Student: The target is a MoaD/ThiS family protein from Gammaproteobacteria: MIPRPVEITVKLFATLRDFLPEDAKFHAFKVEVSADDSPQEVLDRFNVPRAMSHLVLLNGVYLSLTEREKALFRDGDTLSVWPPVAGG

The starting binder is a nanobody: QVQLVESGGSLVQPGGSLRLSCAASGRTSGISIMGWFRQAPGKEREFVAAIRRKSGSTNYADSAKGRFTLSRDNTKNTVYLQMNSLKPDDTAVYYCAALSFTKRGDTYTVSRYWGQGTQVTVSS

Here is the predicted structure of the unmutated complex.
Amino acid sequence: MIPRPVEITVKLFATLRDFLPEDAKFHAFKVEVSADDSPQEVLDRFNVPRAMSHLVLLNGVYLSLTEREKALFRDGDTLSVWPPVAGG
Amino acid sequence: QVQLVESGGSLVQPGGSLRLSCAASGRTSGISIMGWFRQAPGKEREFVAAIRRKSGSTNYADSAKGRFTLSRDNTKNTVYLQMNSLKPDDTAVYYCAALSFTKRGDTYTVSRYWGQGTQVTVSS
Repeated sequence: MIPRPVEITVKLFATLRDFLPEDAKFHAFKVEVSADDSPQEVLDRFNVPRAMSHLVLLNGVYLSLTEREKALFRDGDTLSVWPPVAGG
Repeated sequence: QVQLVESGGSLVQPGGSLRLSCAASGRTSGISIMGWFRQAPGKEREFVAAIRRKSGSTNYADSAKGRFTLSRDNTKNTVYLQMNSLKPDDTAVYYCAALSFTKRGDTYTVSRYWGQGTQVTVSS
């Protein structure tokens, strides 16, 4: 049972696609999380390595390392993650 | 519920090799990703390697690339981490992890499972 459940969409781009569920489409899947979860806790739960979480956006807005630790989710939010790119 | 049992942790000399195993039991049909994390004393648990069960696609931390190989046996719900050219810096407790996705309608519920860990010590 997830306390205070909300539904978010998680998008994992580039090499992070290897952490998507098998039937995910368009780099994305909808997932039930707690409104008390932070973005960092959710990414850790998906076993996304922290070194691969270079760019993390909530509804298109960049989250700093400090902001990723806060309970920010609302129902319908989109969390998007990009890894570090080779060469820069 | 899923249970993960690691084995194979041992004391080895620098340059040696070791093979870790992790067997999953219980409700394993939803497991889509299995892998390994490690935690050295005084450090945060860090990602080592992961493998997708169906495709076999692998991802490795930079510290593992070229030295460690992750493989799977889906008939036994088991993953293996072959560790070669071991260094003292590889000393850690190695934890197996499994990620299970269950879909209801269009929405997933995600469960993560950890093993109890197996100690790897690389020392002369």

Where do they meet?

Tutor: The site includes the target's helical D18 and F19, the loop from L20 to D23, strand residues E7 and F29 to E32, and the stretch from D44 to P49. The nanobody's CDR1 and CDR2 face the region from target D18 to E22, while CDR3 reaches across the strands to target F46. Framework residues also touch. Numbering runs sequentially along each chain, not by an antibody scheme. All structures and outcomes here are computed, so stronger and weaker describe predictions rather than measured affinities.

Student: Binder N59 hydrogen-bonds to target D18 and touches F19. Binder R112 bonds to target N47 and the D44 backbone, and lies against R45. What does N59→H + R112→I do?

Tutor: Predicted binding is weaker. The variant has no reliable pose, so its contacts are unknown. Either replacement could disrupt hydrogen bonds, and this pair cannot separate their effects.

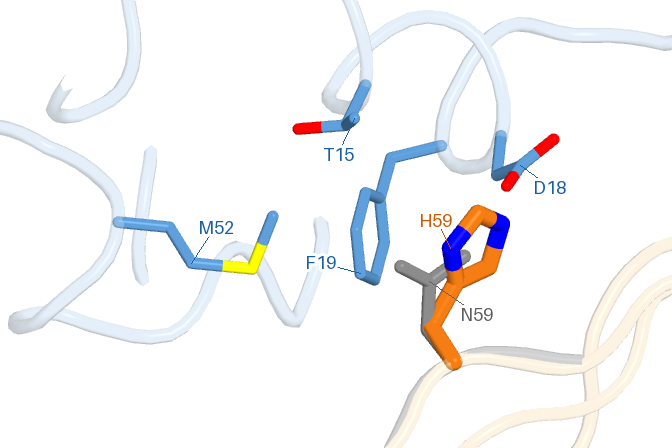
N59→H laid onto the earlier pose, with the old side chain gray, the new one orange, and target T15, D18, F19 and M52 blue. In every panel, a dashed line is a polar contact in that particular model; some don't hold up in repeat predictions, and the text doesn't count them.

Student: Binder K54 rests against target E22. How about K54→R?

Tutor: Predicted binding is about the same, and K54 stays. The arginine cannot be placed with confidence, but keeping a long, positive side chain near a glutamate may explain the tolerance.

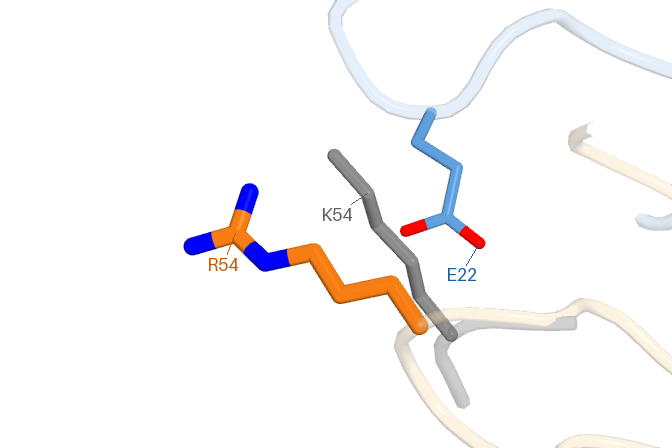
K54→R beside target E22.

Student: What about R112→I alone, at the position touching target D44, R45 and N47?

Tutor: This variant is predicted to bind more weakly. Its pose is uncertain, but isoleucine lacks arginine's reach and hydrogen-bond donors, which probably matter against this polar patch.

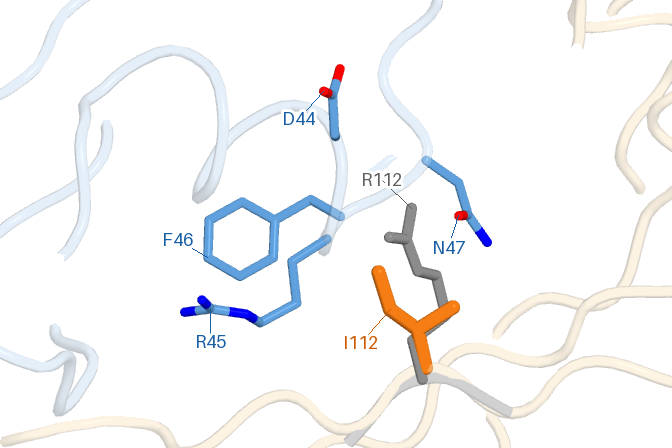
R112→I laid onto the earlier pose, near target D44, R45, F46 and N47.

Student: Binder S57 hydrogen-bonds to target D18. Suppose it changes along with that same arginine, in S57→H + R112→Y?

Tutor: Predicted binding weakens, with no dependable structure to inspect. Tyrosine may be unable to reproduce the arginine's bonds, though the histidine could also contribute.

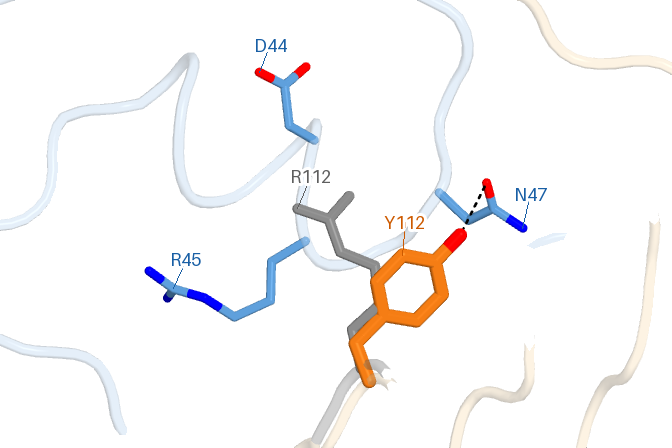
R112→Y near target D44, R45 and N47.

Student: Binder Y108 in CDR3 lies against target P21, F29 and V31, hydrogen-bonds to D23, and pairs backbone to backbone with K30 and E32. What happens with Y108→Q?

Tutor: The prediction is weaker binding, and the pose is unresolved. Glutamine can still form hydrogen bonds, so the likelier loss is the broad aromatic face that covers those nonpolar target residues.

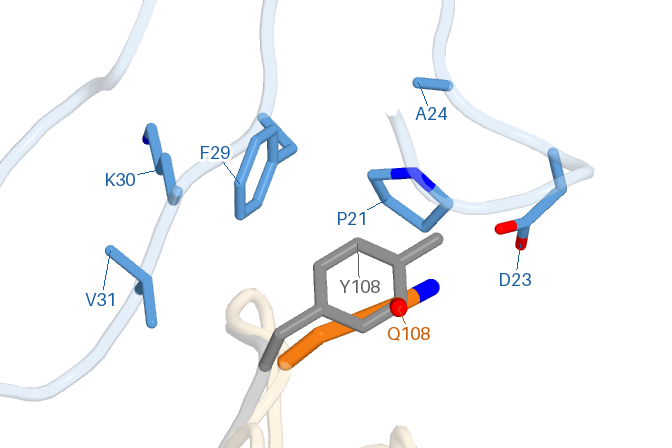
Y108→Q laid onto the earlier pose, among target P21, D23, F29, K30 and V31.

Student: Also in CDR3, L99 touches target F46. How does L99→F fare?

Tutor: It is predicted to bind more weakly. No trustworthy pose emerges. Two aromatic rings can pack well together, but there may be too little room here for the added one.

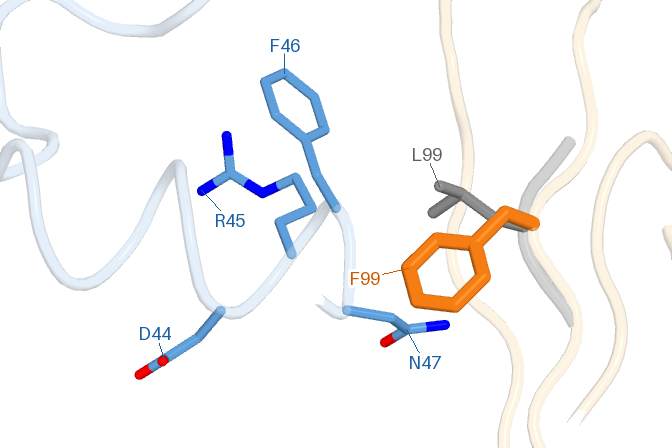
L99→F laid onto the earlier pose, by target R45, F46 and N47.

Student: And L99→T, at that same contact with target F46?

Tutor: Predicted binding is stronger, making this the best design so far. Threonine still touches target F46 and adds hydrogen bonds to its backbone and to N47. Binder F101 also gains contact with target L20 and F46, and binder V110 with target R45. A small side chain bearing both a methyl and a hydroxyl seems to suit a spot where polar groups border a ring.

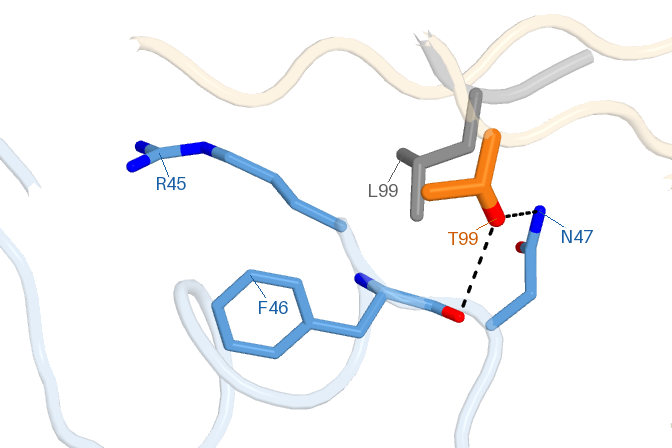
L99→T with target R45, F46 and N47.

Student: So T99 carries forward. Binder I33 touches target F19. Binder R52 now bonds to the backbone of target R17, D18 and L20, lies against D18, and forms a salt bridge with E22. What does I33→L + R52→K give?

Tutor: Much stronger predicted binding, and both replacements are kept. L33 still meets target F19, while K52 lies along target D18 and E22 and bonds to the L20 backbone. Leucine's shape may fit the ring better, but the contacts do not explain so large a gain, and this variant isolates neither replacement.

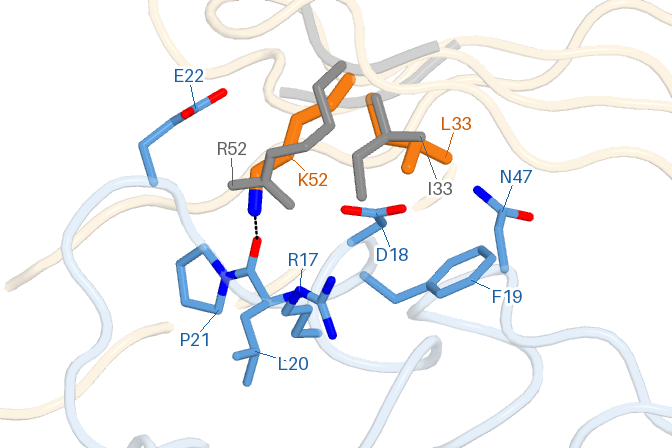
I33→L + R52→K with target R17 through E22 and N47.

Student: In that design, D106 in CDR3 only grazes target K30. What follows from D106→G?

Tutor: The variant is predicted to bind more tightly and becomes the best design so far. Glycine has no lasting target contact, but others shift. Binder S32 meets target P21, binder F47 meets target F19, and a backbone hydrogen bond with target E22 passes from binder K54 to S55. Binder S57 and T107 lose contact with target D18 and V31, respectively. Glycine's flexibility may let the loop settle differently, which would make the benefit indirect.

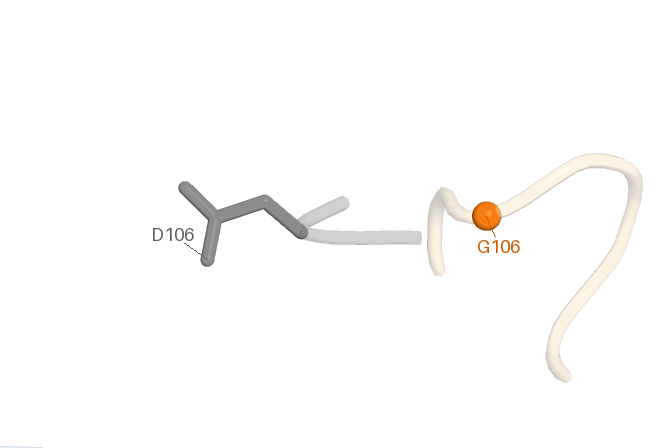
D106→G with the old binder laid onto the new pose and no target residue close enough to draw.

Student: With G106 in place, what about A97→L? That alanine, at the base of CDR3, just brushes target N47.

Tutor: Predicted binding is much weaker. Leucine reaches target N47, but binder F37 loses its contact there, and binder S32 and F47 leave target P21 and F19. Gains elsewhere, including a salt bridge from binder K103 to target D23, do not compensate. The extra bulk probably nudges the target away from the framework.

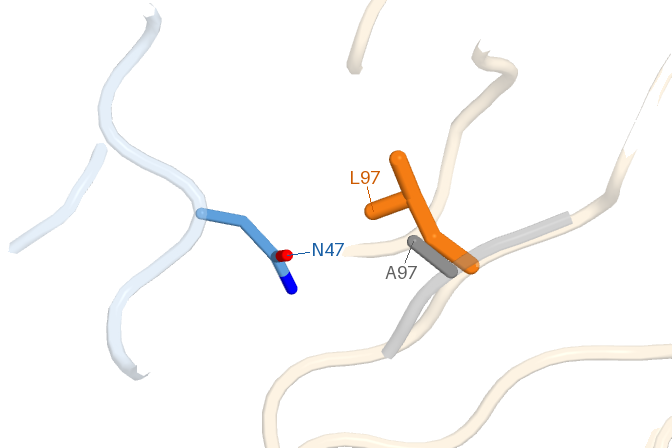
A97→L beside target N47.

Student: Binder K52 now bonds to the backbone of target R17 and L20. Binder T99 bonds to target N47 and the backbone of R45 and F46. What about K52→Y + T99→Q?

Tutor: That pair is predicted to bind far more weakly, and it has no credible pose. Tyrosine removes a positive charge near acidic residues, and glutamine may be too long to copy threonine's bonds. Either or both could be responsible.

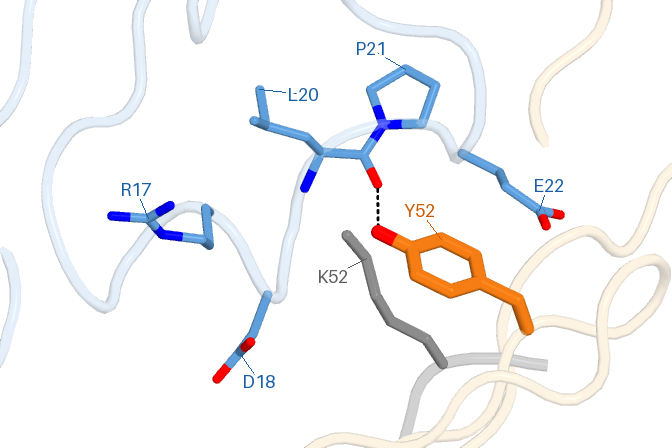
K52→Y near target R17, D18, L20, P21 and E22.

Student: What if only that threonine, facing target R45, F46 and N47, changes, as T99→Y?

Tutor: Predicted binding is again far weaker. The new contacts cannot be read reliably, but the result agrees with the phenylalanine variant: this position seems too cramped for a ring, even one carrying a hydroxyl.

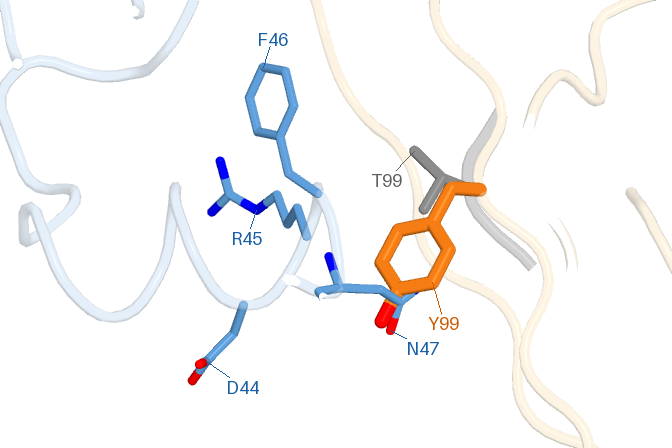
T99→Y laid onto the earlier pose, near target D44, R45, F46 and N47.

Student: S55 in CDR2 makes two kinds of hydrogen bond with target E22, one involving backbone. How does S55→I compare?

Tutor: Much weaker binding is predicted. Isoleucine makes no persistent target contact. Binder K54 picks up a backbone bond with target E22, but among other shifts binder K52 loses its bond to target R17. A branched hydrocarbon has no hydroxyl to offer the glutamate, which likely unsettles this loop.

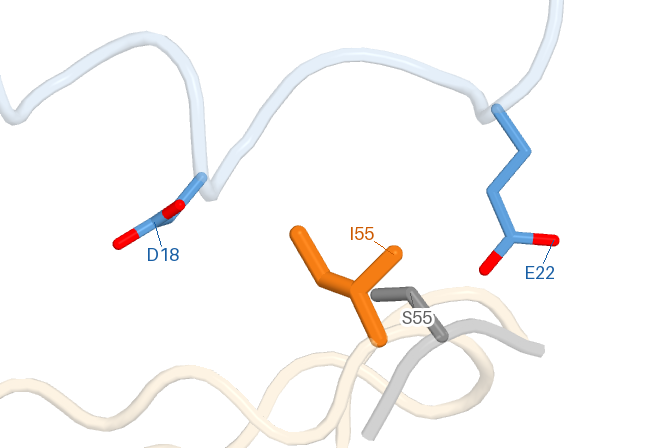
S55→I with target D18 and E22.

Student: Binder L33 rests on target F19, and binder F101 on target P21, F29, V31 and F46. What does L33→A + F101→M do?

Tutor: It is predicted to bind much more weakly. A33 leaves target F19 and only skims N47, while M101 keeps just target P21 and F46. Framework contacts rearrange too, with a new salt bridge from binder E44 to target R50. Lost hydrophobic packing is the likely cause, though each replacement's share is unknown.

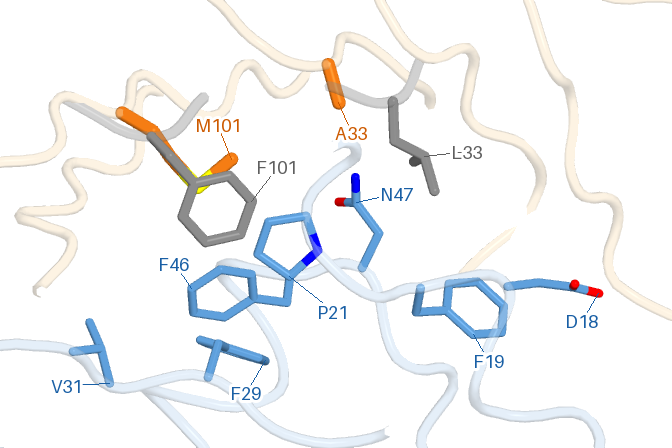
L33→A + F101→M among target F19, P21, F29, V31, F46 and N47.

Student: Binder K52 lies along target D18 and E22 and bonds to the neighboring target backbone. What if K52→R restores the original residue?

Tutor: Predicted binding is essentially unchanged, so K52 stays. Arginine bonds to the backbone of target D18, L20 and P21 and forms a salt bridge with E22, while contacts elsewhere are traded. Either positive residue seems to serve. That suggests I33→L supplies the earlier joint gain, although the comparison now includes G106.

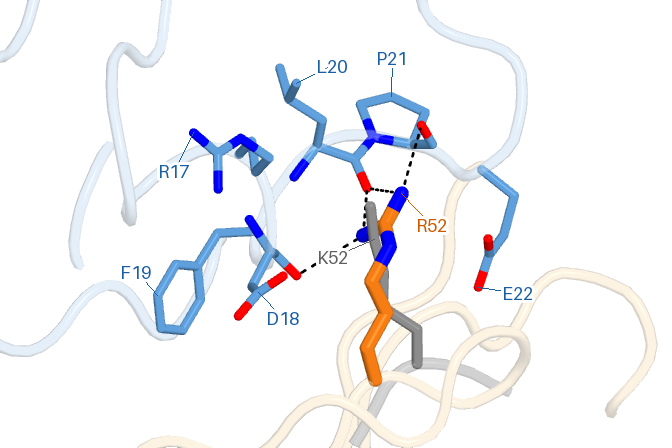
K52→R with target R17 through E22.

Student: In the best design so far, binder Y108 touches target F29 and pairs with the E32 backbone. What about Y108→F?

Tutor: There is no clear change in predicted binding, and Y108 stays. Phenylalanine keeps both contacts. Taken with the glutamine variant, this suggests that the ring matters more than the hydroxyl.

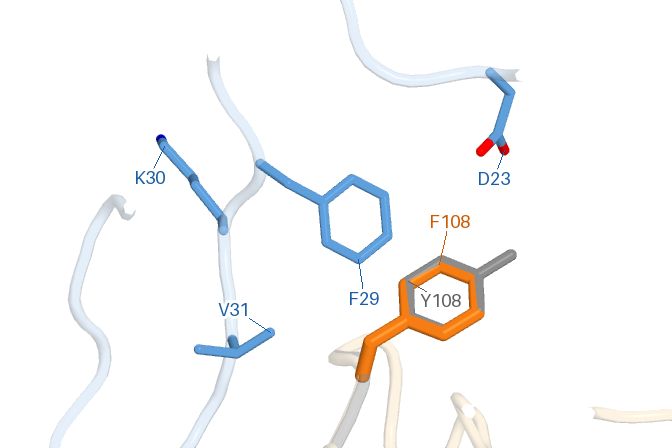
Y108→F near target D23, F29, K30 and V31.

Student: Which design is best overall?

Tutor: The one with I33→L + R52→K + L99→T + D106→G, which has a confidently modelled interface and is predicted to bind far more tightly than the start: QVQLVESGGSLVQPGGSLRLSCAASGRTSGISLMGWFRQAPGKEREFVAAIKRKSGSTNYADSAKGRFTLSRDNTKNTVYLQMNSLKPDDTAVYYCAATSFTKRGGTYTVSRYWGQGTQVTVSS

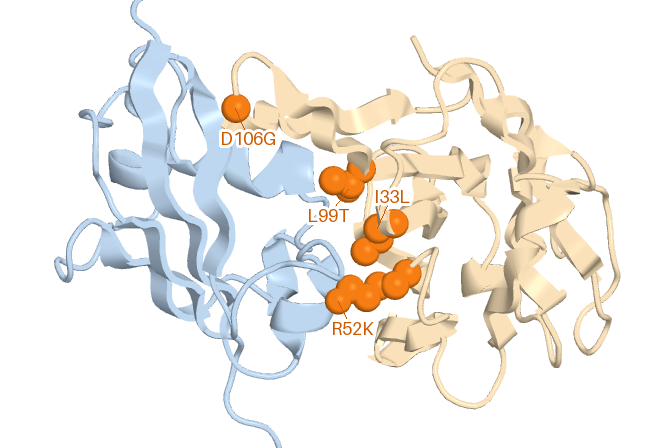
The final complex, with the target pale blue, the binder pale orange, and side chains that differ from the start as orange spheres.

Student: So what does this target want from a binder?

Tutor: The predictions favor hydrophobic cover for its phenylalanines, bordered by hydrogen bonds. That means leucine at binder position 33 against target F19, phenylalanine at 101 against target F29 and F46, and an aromatic ring at 108. The evidence for 33 and 101 comes from paired replacements.

For the polar contacts, they favor threonine at binder 99 and arginine at 112, facing target N47 and the backbone before it. Lysine or arginine at binder 52 and serine at 55 suit the acidic stretch from target D18 to E22. Glycine at binder 106 helps without a steady contact of its own.

They disfavor bulk at binder 97, rings at 99, isoleucine in place of the hydrogen-bonding residues at 55 or 112, losing the ring at 108, and trimming 33 and 101 together.